Nanobody mutations at a surface of a Microvirga DUF2171 protein

The nanobody covered a patch of strands and adjoining loops on its target, a DUF2171 domain-containing protein from Microvirga. The strands offered methionine, valine and phenylalanine side chains for hydrophobic packing, with charged and polar groups nearby. All structures and outcomes described here were computed, and no affinity was measured.

Target sequence: MINLDKIHKGMDVVTSDDHRLGTVREVMEHVLFLNDVEAVSEFNKTSVPMIWIIGIDDAVRLAKSREQVEKEWHAGPRSGL

Starting nanobody: QVQLQESGGGSVQAGGSLRLSCVASGSVTRFVLMDWYRQAPGKQRELVAGISTSGKILYGDFVKGRFTISRDNAKNTVYLQMDSLKPEDTAVYYCAANAMLSSSDYEYYWGHGTQVTVSS

Computed backbone of the complex, before any changes:
């Protein structure tokens, strides 16, 4: 179980292959909202599901690679489930 | 479709005030985040202020207490009160919103922008 109390505004959010997606803005319900998202999505996505989080240390770490995130964001909601 | 419509821009002398408004509409469950960005010629777009439905507020470092963001959730409207304006605040100001389309589907939308010009 991931300790959500470790998530703080401003922490880097990184992919499984260590690419930075952005920074933590706010956690609401089951979604992690991001600031400073570099242009990684053509569909204007600035959030990731909390279930993608695999670890939290000096950064929030996702179970998906940058390529996987971009495919999920590019494909839209149906493919992201 | 989601639409964001800014208003309240214009020209003002240094030291003056302006109040920007942005009305969000569309077939969405709710607007979760509502933000103001600005972009001056030759510069990258930068966050001015943001406010979430939980009431958490962010300001860009350059704001230094001169601007105040607020929102009216019933009207899906976000406001930016800009006081003590300086010539370097001259930019196009954009409304933006993160909208919940469904329980697992969130998308970020941009308005068309409103010009703010601050003269010496």
């Amino acid at each position: 179980m991931i300790n959500l109390d470790k998530i703080h505004k401003g922490m880097d959010v990184v992919t499984s292959d260590d690419h930075r997606l952005g920074t933590v803005r706010e956690v609401m319900e089951h979604v992690l909202f991001l600031n400073d998202v570099e242009a990684v999505s053509e569909f204007n996505k600035t959030s990731v599901p909390m279930i993608w989080i695999i670890g939290i240390d000096d950064a929030v770490r996702l179970a998906k690679s940058r390529e996987q995130v971009e495919k999920e964001w590019h494909a839209g909601p149906r493919s992201g489930l | 479709q989601v639409q964001l419509q800014e208003s309240g821009g214009g020209s003002v002398q240094a030291g003056g005030s302006l109040r920007l408004s942005c009305v969000a509409s569309g077939s969405v469950t709710r607007f979760v985040l509502m933000d103001w960005y600005r972009q001056a010629p030759g510069k990258q777009r930068e966050l001015v202020a943001g406010i979430s439905t939980s009431g958490k507020i962010l300001y860009g470092d350059f704001v230094k207490g001169r601007f105040t963001i607020s929102r009216d959730n019933a009207k899906n409207t976000v406001y930016l009160q800009m006081d003590s304006l300086k010539p370097e605040d001259t930019a196009v100001y954009y409304c933006a919103a993160n909208a919940m389309l469904s329980s697992s589907d969130y998308e970020y939308y941009w308005g068309h922008g409103t010009q703010v010009t601050v003269s010496s």

Numbering runs sequentially along each chain, without an antibody scheme. In the starting model, CDR1 lay against target R25, M28 and F33, and CDR2 met target R25 and E26. CDR3 reached from target V31 and F33 to the loop carrying N44, K45 and T46. Each step was made on the best design so far, called the parent.

1. D105T, in CDR3, lowered predicted affinity. The aspartate had formed a salt bridge with target K45 and rested against P77, whereas threonine found no stable partner. Losing the negative charge beside a lysine was a plausible cause, although a branched side chain might also have altered the loop. D105 was kept.

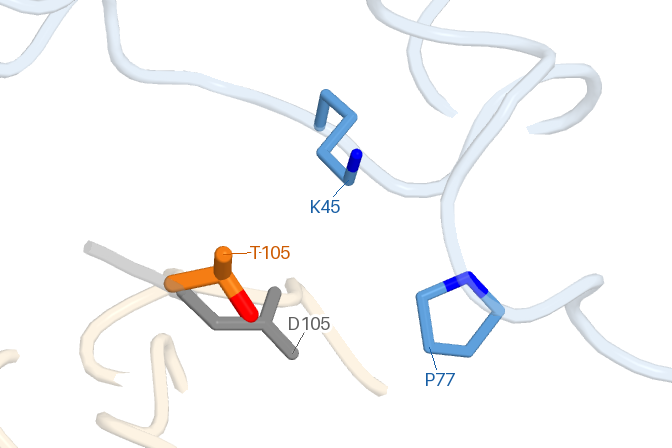
D105T beside target K45 and P77, with the old side chain in gray, the new one in orange and target residues in blue. The close-ups each come from a single predicted structure, whose polar contacts are dashed; the discussion ignores those that don't recur across predictions.

2. L58Q, in CDR2, gave a better predicted binder. Leucine had simply leaned on target R25. Glutamine preserved that contact, lay against target K9 and hydrogen-bonded to both K9 and N35. Its amide apparently suited this polar patch, where a hydrocarbon could offer only packing. This design became the parent.

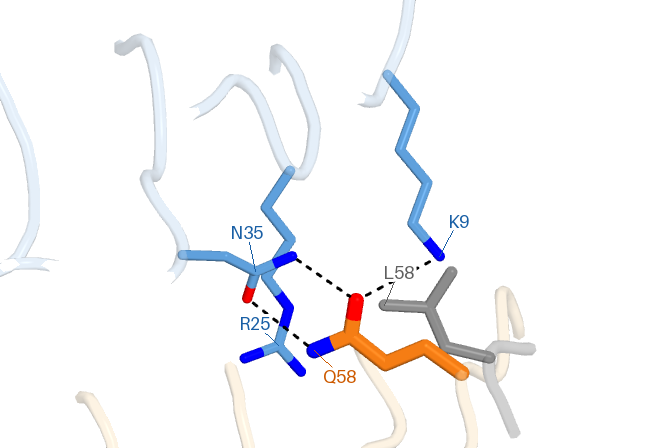
L58Q with target K9, R25 and N35.

3. With K56W, in CDR2, predicted affinity fell sharply. Lysine had lain along target E26. Tryptophan settled against target K9 instead, and binder Q58 lost its hydrogen bond and packing with that lysine. The indole seemed to compete for a partner the glutamine was already using, and it was not retained.

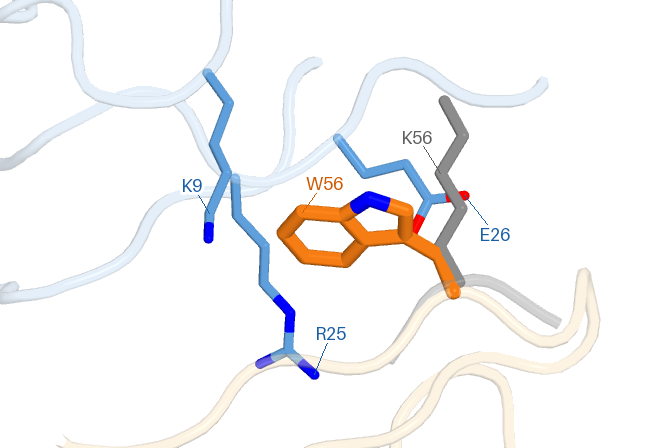
K56W with target K9, R25 and E26.

4. The CDR1 pair V32L and L33A made a much poorer predicted binder. In the parent, binder V32 covered target M28 and F33, and binder L33 covered target R25 and F33. The variant could not be placed reliably on the target. Enlarging one side chain while shrinking its neighbor may have spoiled a close fit, but neither mutation could be blamed alone. Both were dropped.

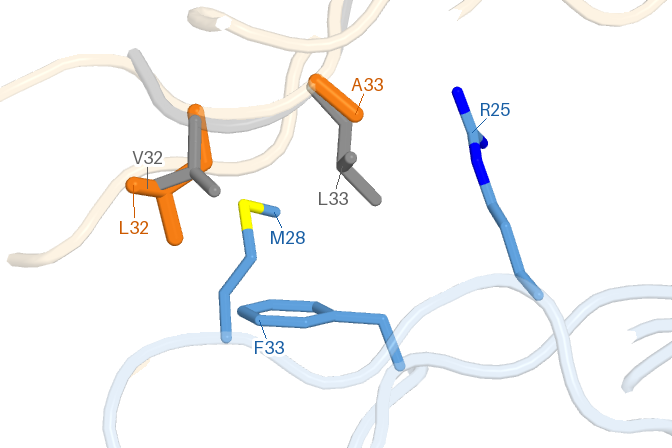
V32L and L33A, overlaid on the parent's pose, with target R25, M28 and F33.

5. Q58T, in CDR2, caused a large fall in predicted affinity. No dependable binding geometry emerged, so the new contacts could not be read. Threonine is polar but shorter than glutamine, and it probably lacked the reach to hydrogen-bond to target K9 and N35. Q58 stayed.

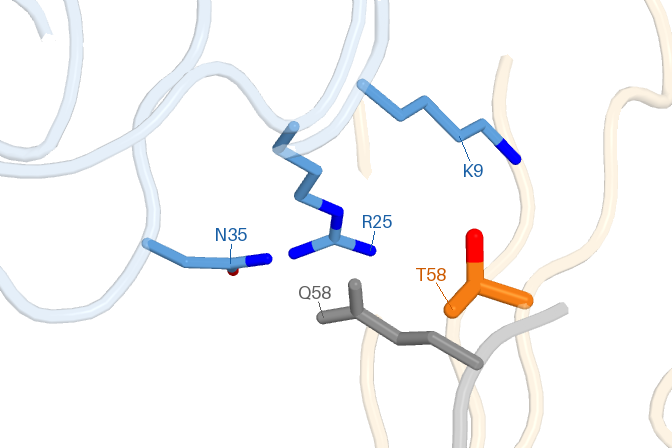
Q58T with target K9, R25 and N35.

6. R30W, in CDR1, produced a poorer predicted binder. Arginine had paired with target E29 in a salt bridge, while tryptophan made no lasting contact. The backbone hydrogen bond between binder Y106 and target K45 also disappeared. A complementary charge seemed more useful here than a large aromatic surface, and the parent stood.

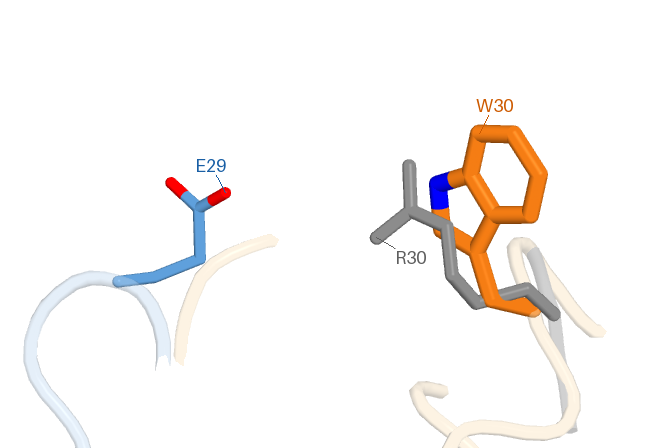
R30W with target E29.

7. After L33Q, in CDR1, predicted affinity dropped steeply. Leucine's packing against target R25 and F33 gave way to a complex too uncertain to interpret. Because glutamine is roughly the size of leucine, the likely trouble was placing an amide against a phenyl ring, where it would shed water with little in return. Leucine was retained.

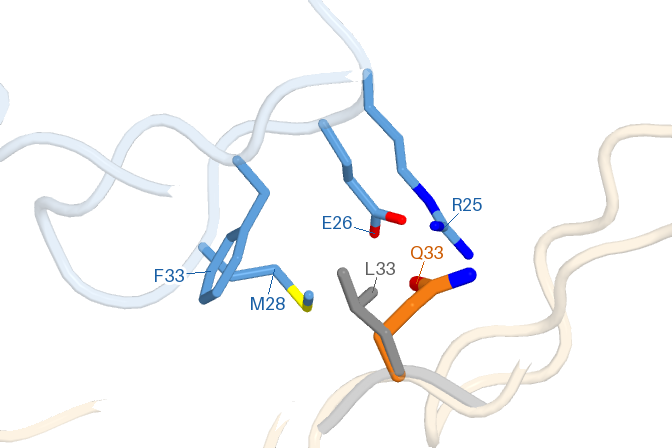
L33Q, superimposed on the parent's pose, with target R25, E26, M28 and F33.

8. G50Y, in CDR2, yielded a far poorer predicted binder. Glycine had only grazed target R25, and the tyrosine variant had no well-defined position on the target. Sparse contact need not mean spare room: the ring may have crowded the interface or the nanobody's own side chains. Glycine remained.

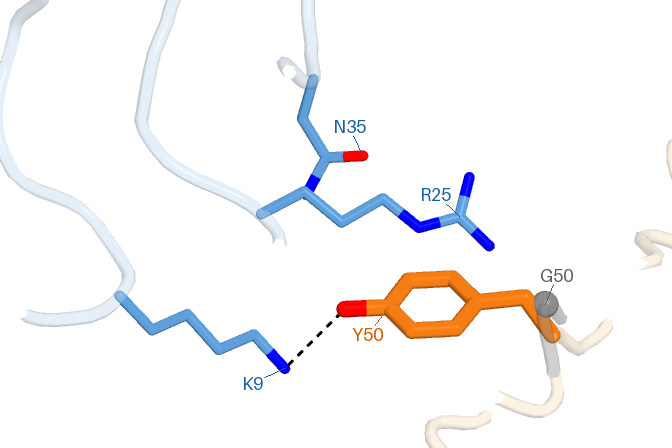
G50Y with target K9, R25 and N35.

9. With Y108V, in CDR3, predicted affinity rose. Tyrosine had touched target V40, N44 and T46. Valine sat against N44, K45 and T46 and preserved the main-chain hydrogen bond to N44. Binder W110, in the framework, now met target V40 and S41, suggesting that the smaller residue let it approach the helix. The gain came even though binder E107 lost its salt bridge to target K45 and binder Q58 its packing against target K9. V108 joined Q58 in the new parent.

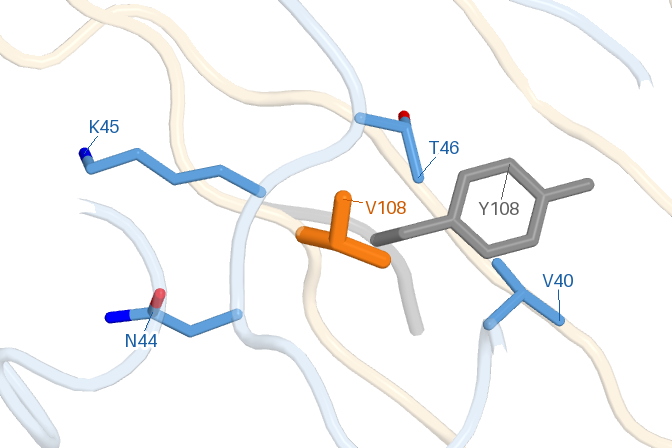
Y108V with target V40, N44, K45 and T46.

10. Y106V, in CDR3, left predicted affinity about the same. Valine still covered target V31 and F33 but lacked the backbone hydrogen bond to K45. Binder L33, M100 and E107 picked up contacts with target M28, E29 and P77, respectively, while binder N98 and V108 let go of target T46. The gains and losses appeared to cancel, and the parent was unchanged.

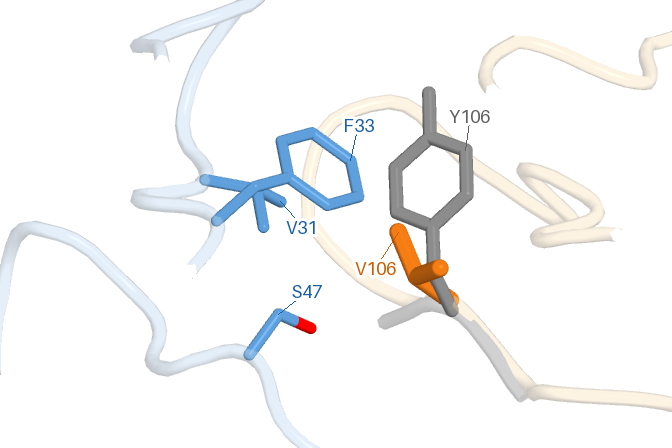
Y106V with target V31, F33 and S47.

11. S104V and Y106V together, both in CDR3, gave a predicted binder comparable to the parent. Serine had skimmed target H30, V31 and P49. Its replacement packed against H30, while binder V106 held target V31 and F33, and binder M100 spread over target M28, E29 and V31. Perhaps offsetting this, the same contacts were lost as in step 10, along with the salt bridge from binder D105 to target K45. The pair was not adopted.

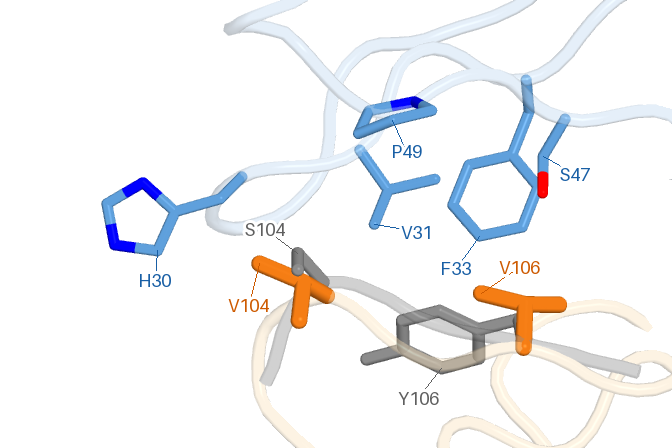
S104V and Y106V with target H30, V31, F33, S47 and P49.

12. S54Y, in CDR2, made no appreciable difference to predicted affinity. Serine's hydrogen bond to target E26 was exchanged for tyrosine packing against M28. Binder S52 also lost its bond to E26, while binder E107 gained contact with target P77. New packing seemed to compensate for the polar losses without exceeding them, so serine stayed.

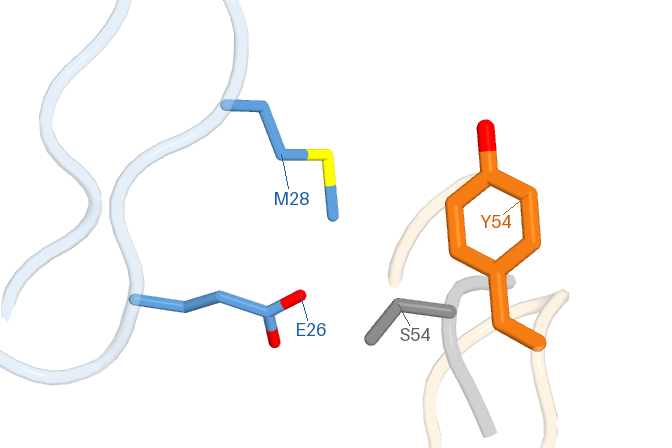
S54Y with target E26 and M28.

13. L101F, in CDR3, resulted in a poorer predicted binder. Leucine had only brushed target K45, and phenylalanine found no consistent partner. Binder E107 regained its salt bridge to target K45 and binder Q58 its packing against target K9, but binder W110 parted from target S41. These mixed changes did not clearly explain the decline. The parent was kept.

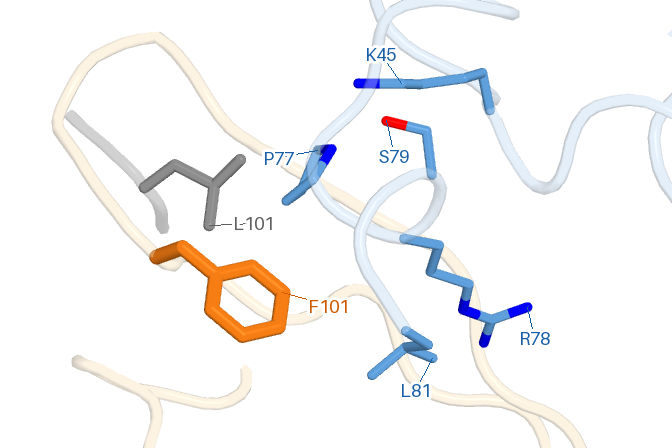
L101F with target K45, P77, R78, S79 and L81.

14. Combining N98F and D105N in CDR3 sent predicted affinity far down. Binder N98 had touched target F33 and hydrogen-bonded to T46, and binder D105 had paired with target K45. The variant gave no trustworthy arrangement of the two proteins. Added bulk, lost charge or both could have been responsible, and neither mutation was carried on.

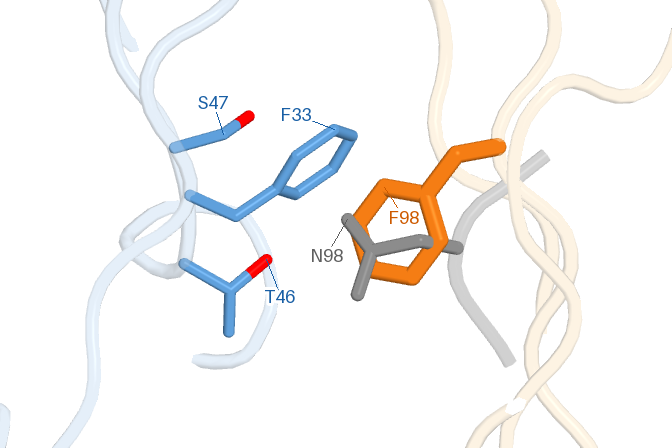
N98F with target F33, T46 and S47.

15. D105Q, in CDR3, made the nanobody a much poorer predicted binder. Glutamine gave up the salt bridge to target K45 and scarcely reached P77, and the nanobody shifted. Binder E107 gained contact with target P77, but binder Y106 lost its hold on target F33 and K45, and binder V108 its main-chain bond to target N44. Together with step 1, this suggested that aspartate helped to seat CDR3. It was again retained.

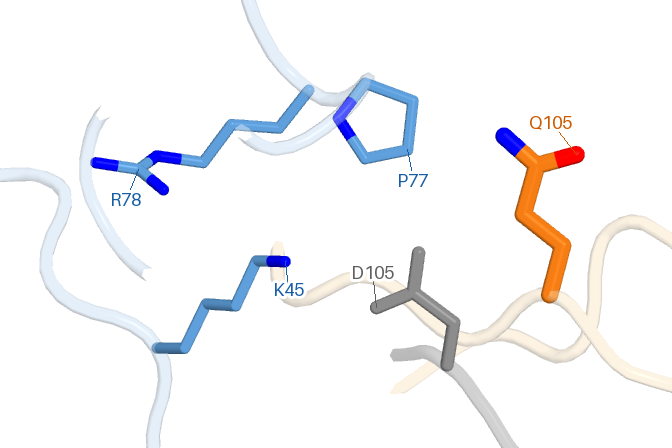
D105Q with target K45, P77 and R78.

16. With L101I, in CDR3, predicted affinity held roughly steady. Isoleucine rested against target R78, in place of leucine's glancing contact with K45. Exchanging similar hydrophobic side chains at the margin of the interface apparently mattered little, and leucine stayed.

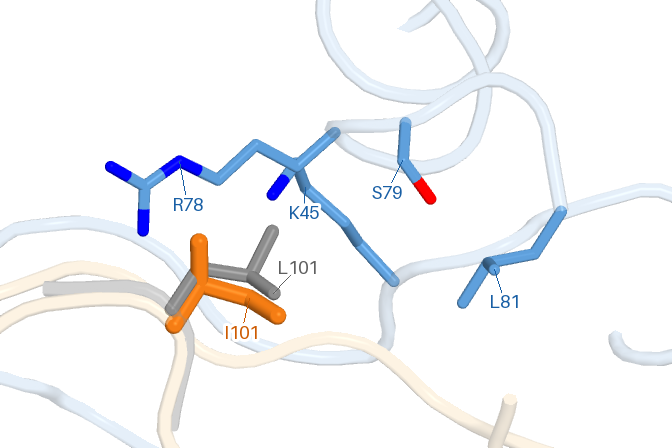
L101I with target K45, R78, S79 and L81.

17. L33V in CDR1, paired with L101G in CDR3, greatly reduced predicted affinity. The variant's placement was too uncertain to assign contacts. Valine may have been too short to span target R25 and F33 as leucine had, in keeping with steps 4 and 7. However, glycine could also have loosened CDR3, so the cause remained unresolved. Both were discarded.

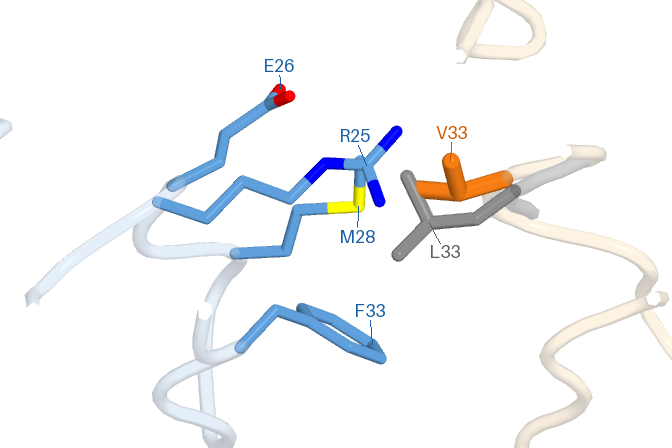
L33V, laid over the parent's pose, with target R25, E26, M28 and F33.

18. Q58L, restoring the starting residue in CDR2, gave a far poorer predicted binder. Leucine still lay against target R25 but could not hydrogen-bond to K9 or N35, and a new contact between binder L33 and target M28 did not make up for it. With steps 2 and 5, this argued that the position needed both reach and polarity. Q58 was kept.

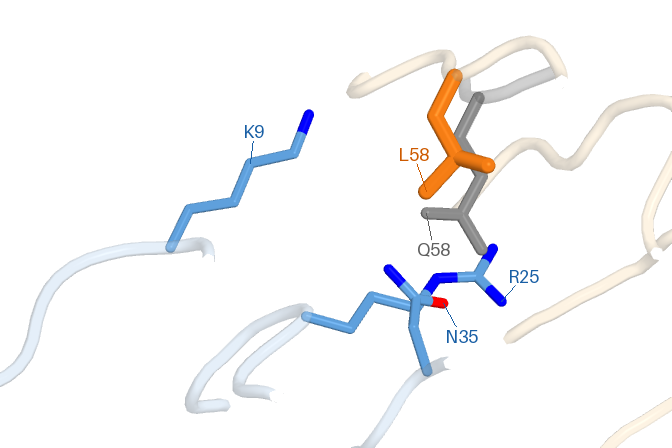
Q58L with target K9, R25 and N35.

19. I51W in CDR2, paired with Y106V in CDR3, raised predicted affinity. Tryptophan, like isoleucine, hardly touched target R25, and valine maintained the packing against target V31 and F33. Binder L33 gained target M28, and binder M100 gained target E29 and V31. Target K45 lost its backbone hydrogen bond with binder residue 106 and its salt bridge with D105, and target T46 lost its contacts with binder N98 and V108. Since Y106V alone had been neutral on this parent, the gain seemed to need W51, by itself or in concert with the valine. Its direct contacts did not explain why. Both mutations were carried forward.

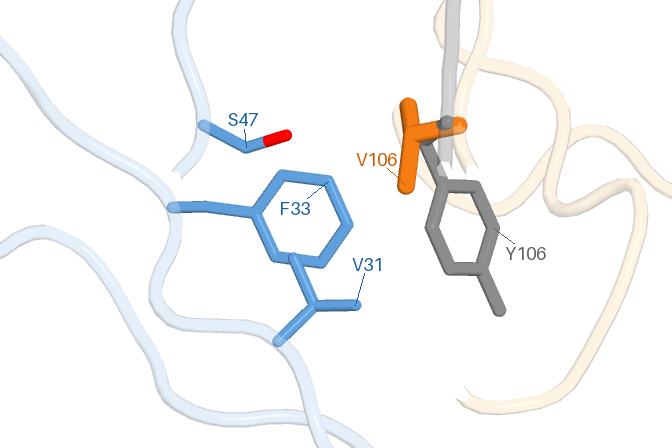
Y106V with target V31, F33 and S47.

The design from step 19 was the best overall. It carried I51W, L58Q, Y106V and Y108V, had a confidently modelled interface, and was a far better predicted binder than the starting nanobody.

Final nanobody: QVQLQESGGGSVQAGGSLRLSCVASGSVTRFVLMDWYRQAPGKQRELVAGWSTSGKIQYGDFVKGRFTISRDNAKNTVYLQMDSLKPEDTAVYYCAANAMLSSSDVEVYWGHGTQVTVSS

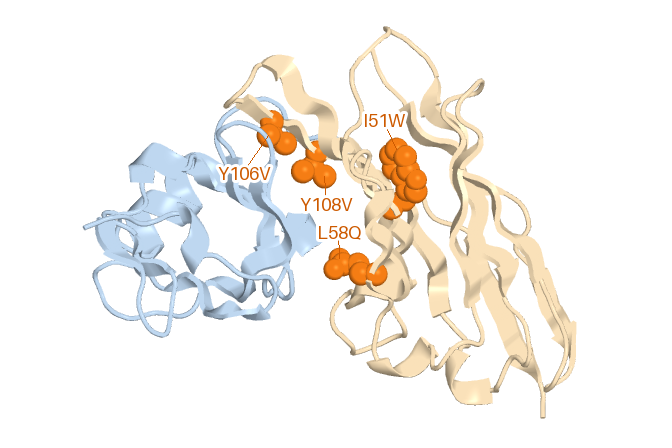
The final complex, with the target in pale blue, the nanobody in pale orange and side chains that differ from the start as orange spheres.

The predictions favored a binder that covered target M28, V31 and F33 with moderately sized hydrophobic side chains, here binder V32, L33, M100 and V106. Position 106 accepted tyrosine or valine, but every variant that replaced L33 fared much worse, although only L33Q tested that position alone.

Around this center, the favored design matched the target's polar groups. The clearest case was binder Q58, long enough to hydrogen-bond to target K9 and N35. Binder R30 paired with target E29, and binder D35, which was never varied, with target R25. Binder S52 and S54 bonded to target E26, though those bonds could be traded for packing. At binder position 108, the predictions preferred a compact valine that kept the main-chain bond to target N44, with framework Y37, R45 and W110 covering the helix at target V40 and S41. They also favored W51 alongside V106, for reasons that remained unclear.

The predictions argued against large aromatics at binder positions 30, 50, 56 and 101, a polar replacement for L33, and a short or purely hydrophobic residue at 58. They also supported keeping binder D105, although its salt bridge was absent from the final model and so was probably not its whole contribution.